The target is a DUF4097 domain-containing protein from Weissella cibaria.

Target sequence: MRLENVTGDTVKSEAENGATRLQNVTLKSAHITTDNGQVKLNNTTLTEMSDVTAENGQVVLQGVTAPGITIKTDSGYLTAQGFDLPAGAKDYQTGDQNKALHVQTTNGMIQLKK

Starting nanobody, numbered sequentially along the chain: EVQLVESGGGLVQPGGSLRLSCTASGMISRIYIMGWYRQAPGNQRELAATILLLGITYYADSVKGRFTISRDKNTVYLQMNSLKPEDTAVYYCHLRARVPGEGIGDYWGQGTQVTVSS

Predicted complex (target, then binder):
């Protein structure tokens, strides 16, 4: 799934291996689930609770505006540029958690970039 | 075929408590999300509570502090305390899961009625 320059309400995407990309998008919420696909949110605004889950895929968040952000992995790893993330951390959160974008992987990498 | 079996609904006085449970059965290879939606007469179905892959929980503002969602394997629970007449609705179990041969999908229970009345 690929969305560019879109303003809308709610987006749902469920794909085993496909890539999901949002670029210059404003939504209330997004609910994205993939097994091995890559998810990239670039210059994207979310105003309500959203979730991104990738079993083994990678998730990249760049220029994301949301009431809060949570990134968490079971066995993958997290990177965060411009945030205070301790080396080896398996979770990080900022802002309003009840309205946050929650990003979770089992084995995938999550990159958070400003 | 995936089946969701809900239980625990009923009639209760204001201030009372109920505990809903929902067990997912069938050929499920991975559970990503379990949750509870509710629908009052004349309203759209709304998310009440959800529990995500790694145990992160979400609650609608209208139930936060009174409802607690939890999960044990293929069973999701909703503990509902301090119930109000406004909580009267049909509560639906929700599952987002991977099913072998079908991929990732959303599944719903048939609903259980919760009625809060004097």
């Amino acid at each position: 799934m690929r969305l560019e320059n879109v303003t809308g309400d709610t987006v749902k995407s469920e794909a085993e291996n496909g890539a999901t990309r949002l670029q210059n998008v404003t939504l209330k919420s997004a609910h994205i689930t993939t097994d091995n696909g890559q998810v990239k949110l670039n210059n994207t605004t979310l105003t309500e609770m959203s979730d991104v889950t990738a079993e083994n895929g990678q998730v990249v968040l760049q220029g994301v505006t949301a009431p809060g952000i949570t990134i968490k992995t079971d066995s993958g790893y997290l990177t965060a540029q411009g945030f205070d993330l301790p080396a080896g951390a398996k979770d990080y959160q900022t802002g309003d958690q009840n309205k946050a974008l929650h990003v979770q992987t089992t084995n995938g990498m999550i990159q958070l970039k400003k | 075929e995936v089946q969701l079996v809900e239980s625990g609904g009923g009639l209760v006085q204001p201030g009372g408590s109920l505990r809903l449970s929902c067990t997912a059965s069938g050929m499920i290879s991975r559970i990503y999300i379990m949750g509870w939606y509710r629908q009052a007469p004349g309203n759209q179905r709304e998310l009440a509570a959800t529990i995500l892959l790694l145990g992160i929980t979400y609650y609608a503002d209208s139930v936060k502090g009174r409802f607690t969602i939890s999960r044990d394997k293929n069973t999701v629970y909703l503990q509902m305390n301090s119930l109000k007449p406004e909580d009267t609705a049909v509560y639906y179990c929700h599952l987002r899961a991977r099913v072998p041969g079908e991929g990732i999908g959303d599944y719903w229970g048939q609903g259980t009625q919760v009625t809060v009345s004097s």

Nothing here is measured in a lab: every structure and every outcome comes from computational prediction.

## Variant 1: I104P

The binder's Ile104, in CDR3, rests against target Glu14, Glu16, Thr33 and Thr34. With proline there, predicted binding is improved, and this variant becomes the incumbent, the best design so far. Pro104 gives up Glu16 but adds Ala15 and Asp35, and binder Arg96 is no longer close to the like-charged target Lys12. The ring may hold the loop in a shape that suits this surface.

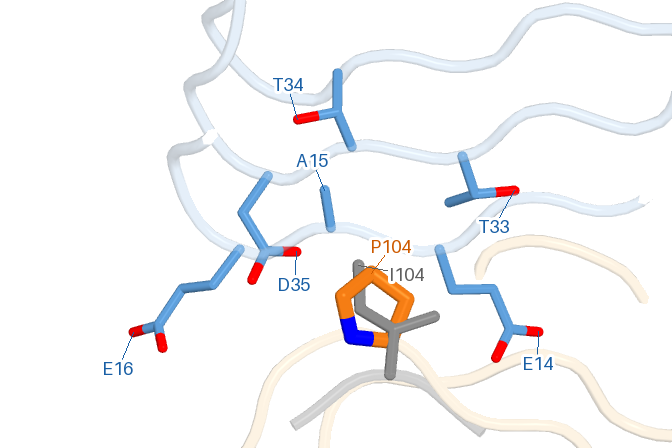
I104P beside target Glu14, Ala15, Glu16, Thr33, Thr34 and Asp35, with the old side chain gray, the new one orange and the target's residues blue. Throughout, dashed lines are the polar contacts of just the one model drawn; the description keeps to bonds found in a majority of the models.

## Variant 2: L53T and G105Y

Binder Leu53, in CDR2, lies against target Thr53, Gln104 and Thr105, while Gly105 in CDR3 grazes target Glu14. The variant comes out far behind in the prediction and is dropped. The model cannot place it reliably. Threonine may be too short to cover the leucine's patch, or tyrosine may crowd CDR3.

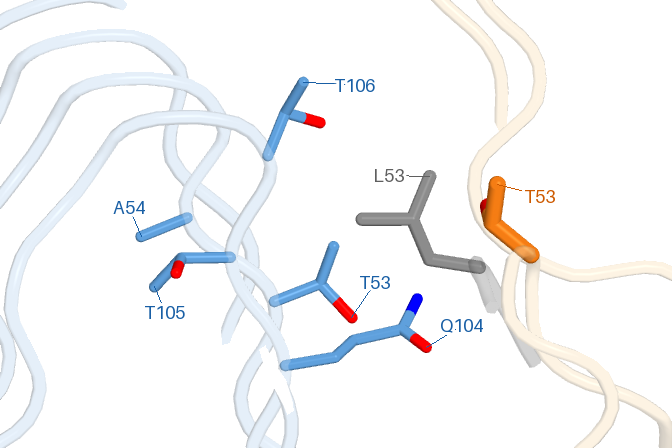
L53T with target Thr53, Gln104 and Thr105.

## Variant 3: I56L, Y58K and D106S

In CDR2, Ile56 contacts target His102 and Gln104, and Tyr58 contacts target Met49 and Asn98. CDR3's Asp106 sits near the like-charged target Glu14. Predicted affinity is much lower, so the incumbent stays. No dependable pose emerges. Replacing an aromatic ring with a charge beside methionine is a plausible cost, though the three changes cannot be separated.

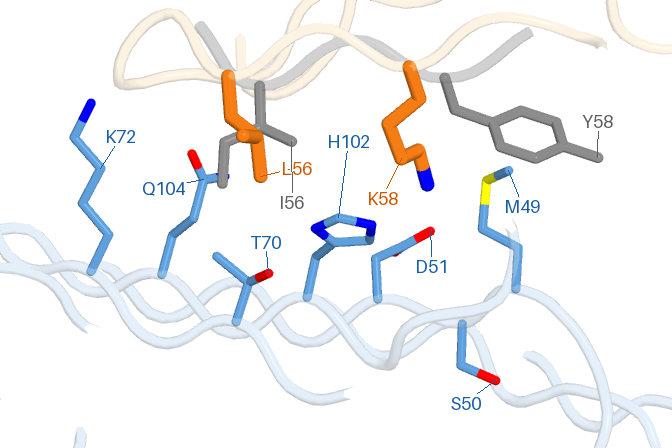
Y58K and I56L with target Met49, Lys72, His102 and Gln104.

## Variant 4: G103W

Gly103 in CDR3 only brushes target Glu16 and Asp35. Tryptophan here is predicted to diminish binding sharply and is not kept. The binder has no convincing placement. The large ring may not fit, or the loop may need a backbone bend that glycine makes easily.

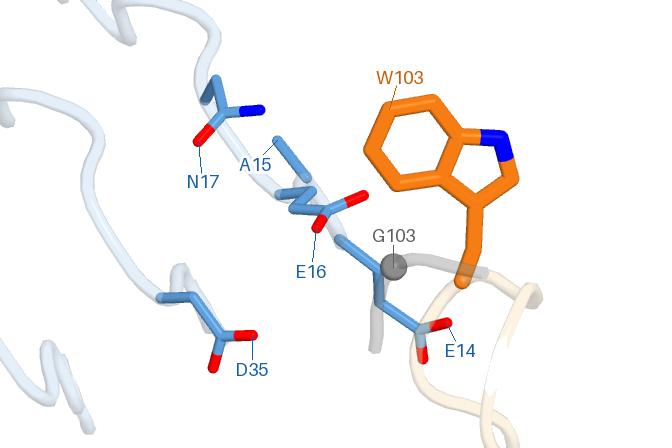
G103W near target Glu16 and Asp35.

## Variant 5: P104R

The incumbent's Pro104 sits against target Glu14, Ala15, Thr33, Thr34 and Asp35. With arginine, the design is far less likely to bind, by the model, and proline stays. The pose is too uncertain to read. Although the nearby acids might seem to invite a positive charge, the site appears to prefer a compact nonpolar side chain.

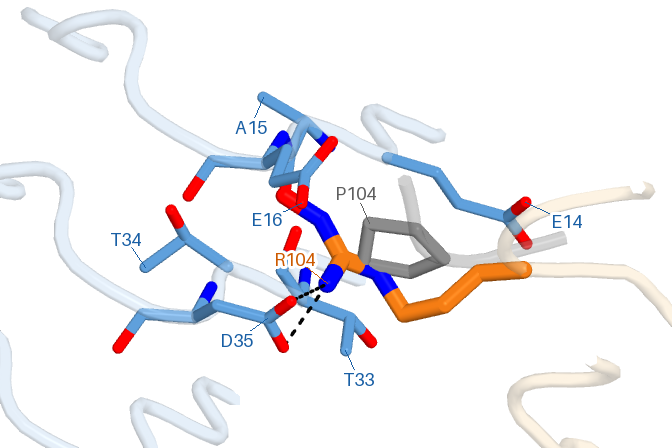
P104R among target Glu14, Ala15, Thr33, Thr34 and Asp35.

## Variant 6: L53I

This change alone alters the CDR2 leucine that covers target Thr53, Gln104 and Thr105. Predicted binding is greatly reduced, and the incumbent stands. Ile53 makes only a glancing contact with target Gln104, and neighbouring binder Leu52 loses target Asp51 and His102. Since the two side chains are isomers, shape is the likely cause: branching next to the backbone seems to unseat the loop.

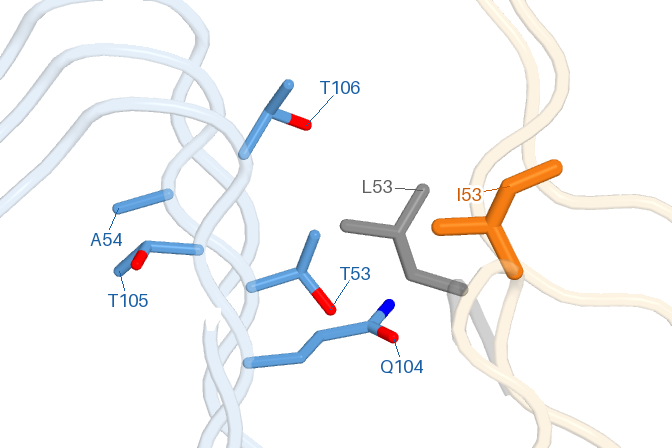
L53I with target Thr53, Gln104 and Thr105.

## Variant 7: Y32R, T50V and D106K

CDR1's Tyr32 lies on target Thr33, Thr53 and Glu55 and hydrogen-bonds to Asp35. Binder Thr50 skims target Met49, and Asp106 is near target Glu14. The combination falls far behind in the prediction and is set aside. It yields no trustworthy complex. Added positive charge is evidently not enough near these acids, and losing the tyrosine's flat ring is one possible reason.

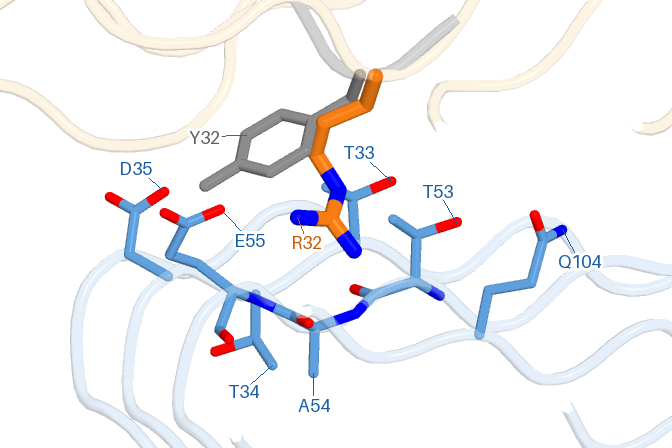
Y32R, laid onto the incumbent's pose, with target Thr33, Asp35, Thr53 and Glu55.

## Variant 8: L52D, L54V and D106T

CDR2's Leu52 touches target Asp51, His102 and Gln104. Leu54 nestles against target Lys72, Thr73 and Gln104, with backbone hydrogen bonds to Lys72 and Gln104, and binder Asp106 again neighbours Glu14. Predicted affinity is far lower, and nothing carries forward. The model settles on no clear binding mode. Aspartate could be repelled by target Asp51, and valine could leave a gap, but neither is tested alone.

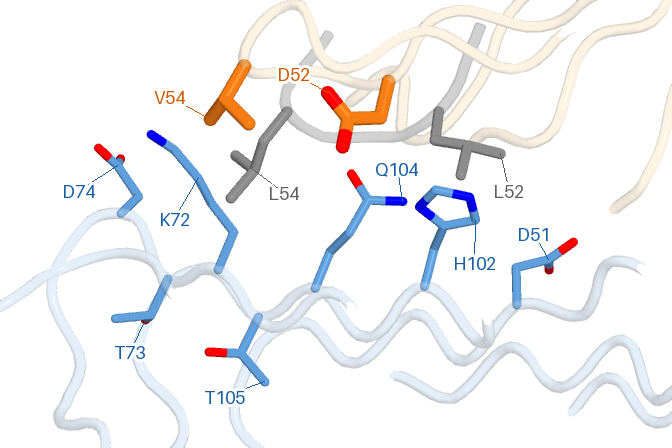
L54V and L52D with target Asp51, Lys72, Thr73, His102 and Gln104.

## Variant 9: D106G

Here binder Asp106, close to the like charge of target Glu14, is changed by itself. Predicted binding is essentially unchanged, and the incumbent keeps its aspartate. Gly106 forms a backbone hydrogen bond to Glu14, but binder Arg96 loses its packing against target Thr33 and a hydrogen bond to the His31 backbone. These effects may cancel. The tolerance also suggests that losing Asp106 was not the main problem in variants 3, 7 and 8.

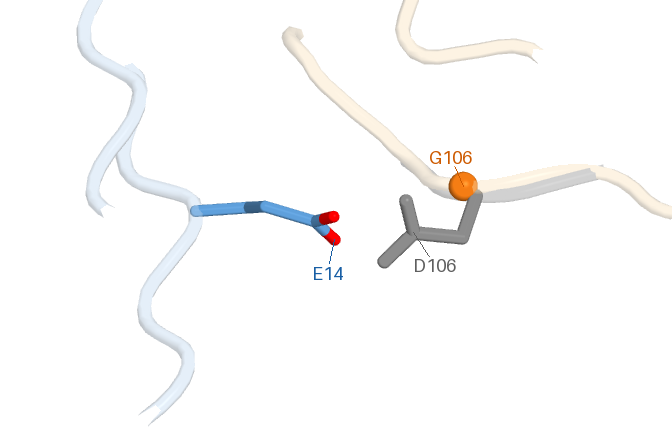
D106G beside target Glu14.

## Variant 10: L52F and T57P

Both changes are in CDR2, where Leu52 meets target Asp51, His102 and Gln104 and Thr57 has no consistent target contact. The pair is predicted to boost binding, giving a new incumbent. Phe52 keeps Asp51 and His102 and trades Gln104 for Met49, while Pro57 just reaches target Asn98. Binder Asp106 also gains a salt bridge to target Lys12. An aromatic ring suits methionine and histidine neighbours, and proline may stiffen the loop, so either could contribute.

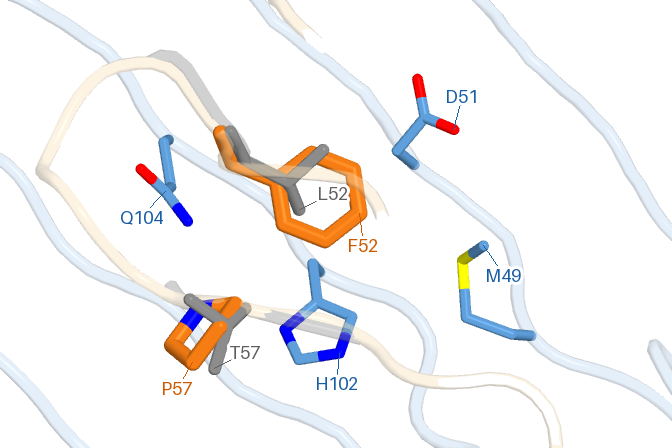
L52F and T57P with target Met49, Asp51, His102 and Gln104.

## Variant 11: R98K

CDR3's Arg98 leans on target Asp35 and forms salt bridges to both Asp35 and Glu55. The lysine variant comes out behind in the prediction and is not adopted. Lys98 holds Asp35 but pairs with Glu16 in place of Glu55. In this version of the loop, arginine's broader charged group may span the acids more effectively.

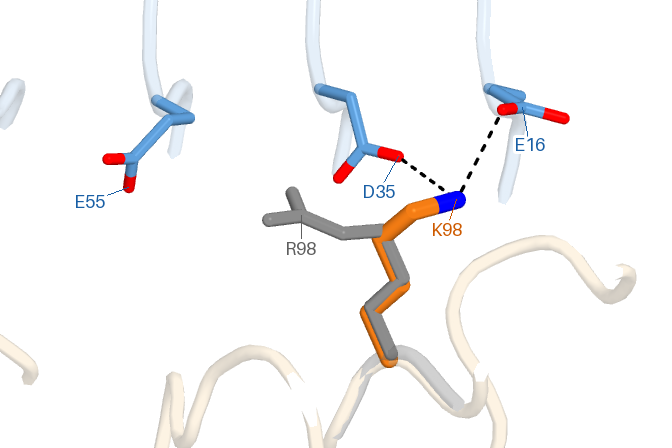
R98K with target Glu16, Asp35 and Glu55.

## Variant 12: R30S and P104I

In the incumbent, CDR1's Arg30 lightly touches target Glu55 and Thr106, and Pro104 contacts target Glu14, Ala15, Thr33 and Asp35. Predicted affinity is lower, so both residues stay. Ser30 hydrogen-bonds to Glu55, and Ile104 resumes its starting contacts. Binder Tyr32 shifts its hydrogen bond from Asp35 to Glu55, and Arg98 loses its salt bridge to Glu55. The result agrees with proline's earlier advantage, though removing a positive charge near Glu55 may also matter.

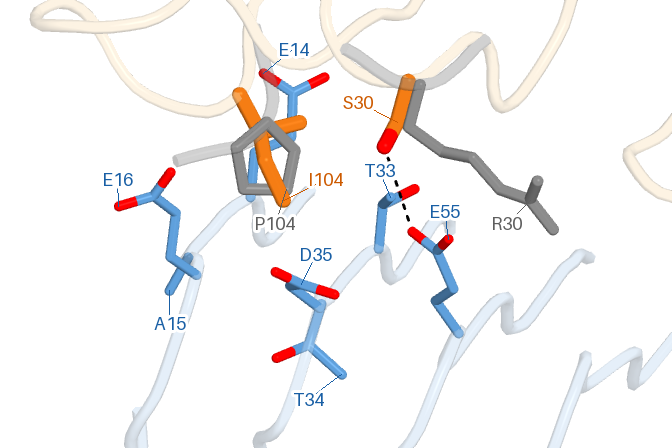
P104I and R30S with target Glu14, Glu16, Thr33, Asp35 and Glu55.

## Variant 13: I56S, R98K and P104I

Binder Ile56 now lies against target Lys72 and Gln104. Arg98 bridges target Asp35 and Glu55, and Pro104 covers target Glu14, Ala15, Thr33 and Asp35. This variant is more likely to bind, by the model, and all three changes enter the incumbent.

Ser56 hydrogen-bonds to target Gln104, Lys98 keeps the Asp35 salt bridge, and Ile104 contacts Glu14, Glu16, Thr33 and Thr34. Binder Tyr32 lets go of Asp35 and Glu55. Both CDR3 changes previously appeared in variants that fell behind, which makes serine's polar contact a tempting explanation. However, I56S is not isolated, and Lys98 and Ile104 may work differently together.

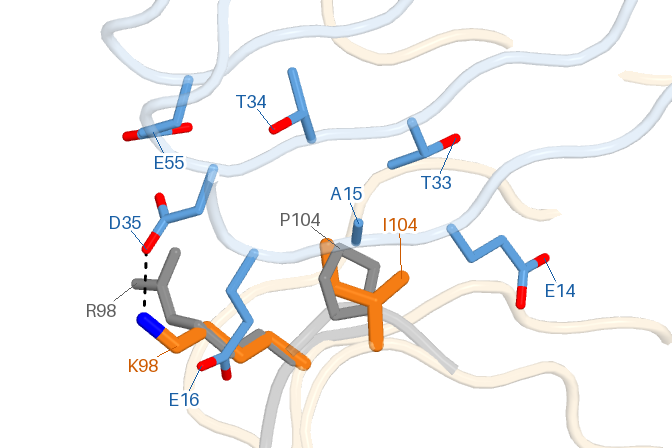
P104I and R98K with target Glu14, Glu16, Thr33, Thr34, Asp35 and Glu55.

## Variant 14: Y32Q and Y59L

Binder Tyr32 rests on target Thr33 and Thr53, and CDR2's Tyr59 hydrogen-bonds through its backbone to target Asn98. Predicted binding is strongly reduced, and both tyrosines are retained. Leu59 preserves the backbone bond, whereas Gln32 reaches only Thr33, and binder Leu53 loses target Thr105. This points tentatively to the ring at 32, which is broad enough to cover two threonines.

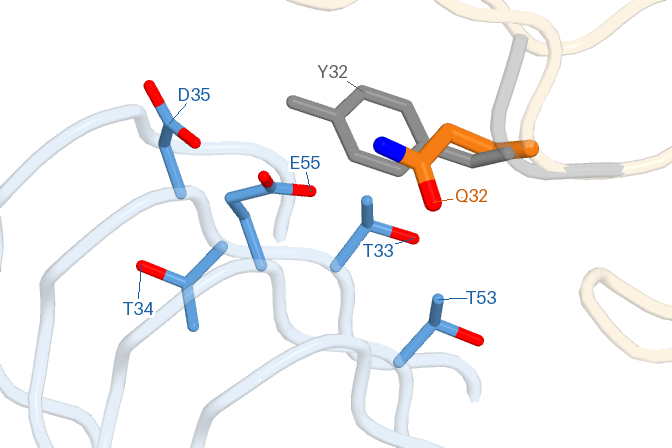
Y32Q with target Thr33 and Thr53.

## Variant 15: F52I and G55I

In CDR2, Phe52 spans target Met49, Asp51 and His102, and Gly55 grazes target Gln104. The prediction puts this variant far behind, leaving the incumbent in place. Ile52 retains only Asp51. Ile55 gains contact with target Lys72 and Gln104, but binder Arg30, Tyr32 and Leu53 lose target Thr106, Thr53 and Thr105, respectively. Losing the ring, or forcing a branched residue into a glycine's place, may shift the binder.

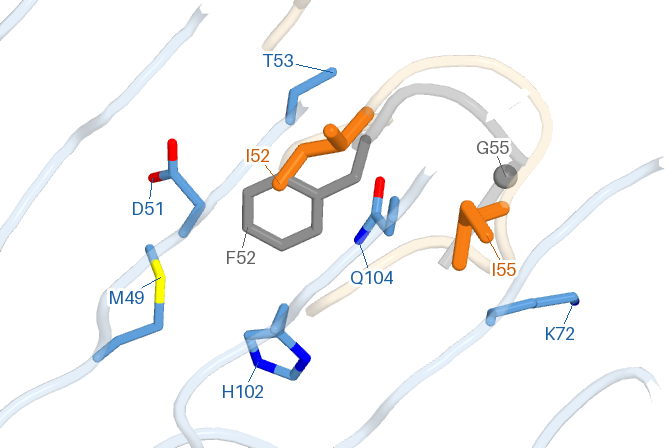
F52I and G55I with target Met49, Asp51, Lys72, His102 and Gln104.

## Variant 16: F52L

This change returns binder Phe52, which contacts target Met49, Asp51 and His102, to the starting leucine while leaving Pro57 in place. Predicted affinity is lower, so phenylalanine stays. Leu52 keeps Asp51 and His102 but misses Met49, and binder Leu54 loses target Asp74. This isolates a benefit of phenylalanine, probably from its reach to the methionine.

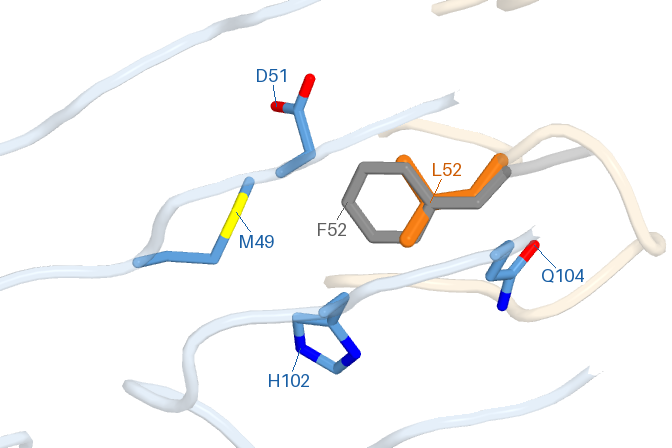
F52L with target Met49, Asp51 and His102.

## Variant 17: G105N

CDR3's Gly105 makes only a faint contact with target Glu14. Asparagine comes out about level in the prediction and is not taken up. Its contact with Glu14 is just as faint, and binder Arg96 now lies near the like-charged target Lys12. The position seems to accept a modest polar side chain without gaining from it.

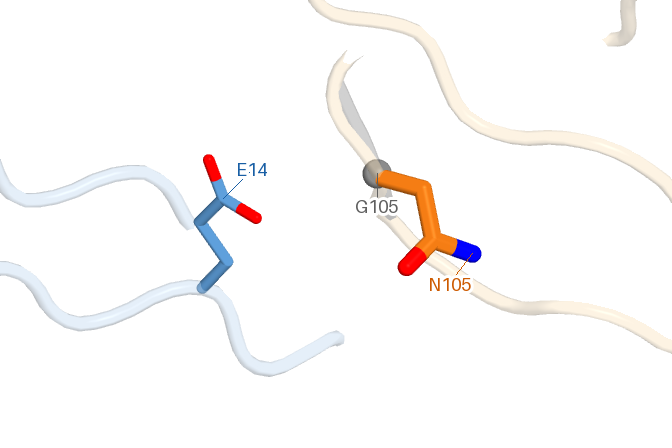
G105N beside target Glu14.

## Variant 18: L53Y and S56T

Binder Leu53 covers target Thr53, Gln104 and Thr105 and makes a backbone hydrogen bond to Gln104, which Ser56 also hydrogen-bonds. Together the changes are predicted to diminish binding, and the incumbent holds. Tyr53 merely brushes target Gln104 and Thr106, while Thr56 skims Lys72, His102 and Gln104. Both hydrogen bonds disappear, as does the one from binder Arg30 to target Thr106. Either larger side chain may disturb a close fit around Gln104.

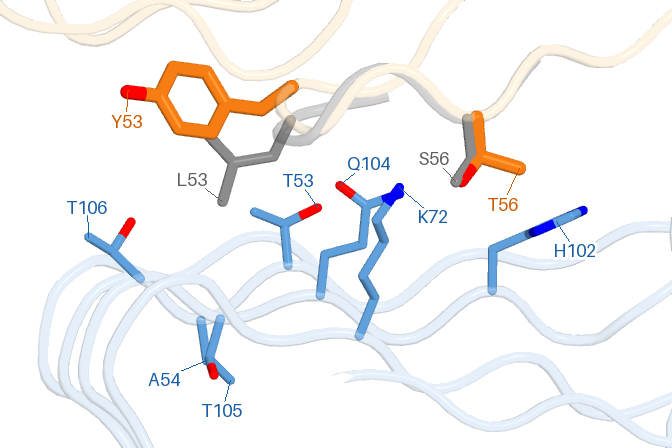
L53Y and S56T with target Thr53, Lys72, His102, Gln104 and Thr106.

## The best design and what the predictions favor

Variant 13 is the best overall, with a confidently modelled interface and predicted binding far above that of the start. It carries L52F, I56S, T57P and R98K, with position 104 back at isoleucine.

Final sequence: EVQLVESGGGLVQPGGSLRLSCTASGMISRIYIMGWYRQAPGNQRELAATIFLLGSPYYADSVKGRFTISRDKNTVYLQMNSLKPEDTAVYYCHLRAKVPGEGIGDYWGQGTQVTVSS

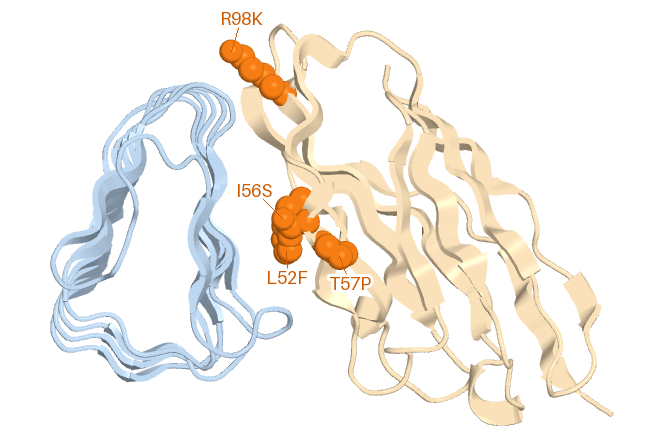
The final complex, with the target pale blue, the binder pale orange and the side chains that differ from the start as orange spheres.

The predictions favor a closely fitted CDR2. Position 52 does best with an aromatic ring across target Met49, Asp51 and His102, and position 53 with leucine over target Thr53, Gln104 and Thr105. Leu54 anchors its backbone to target Lys72 and Gln104. The best design also has a small hydrogen-bonding residue at 56, tyrosine at 58 against target Met49 and Asn98, and tyrosine at 32 over target Thr33 and Thr53, though these were changed only in combinations.

Around this core, the modelled interface pairs binder Arg30 with target Glu55, Arg96 with Glu14 and Asp51, and Lys98 with Asp35. Binder Asp61 and Asp106 meet target Lys99 and Lys12. Position 104 suits a compact nonpolar residue, with the choice of proline or isoleucine possibly depending on the rest of the design, while 105 and 106 show some tolerance.

The predictions argue against isoleucine at 53, tryptophan at 103, arginine at 104 and giving up the rings at 52 or, less certainly, 32. On this target, side-chain shape appears to matter more than extra positive charge.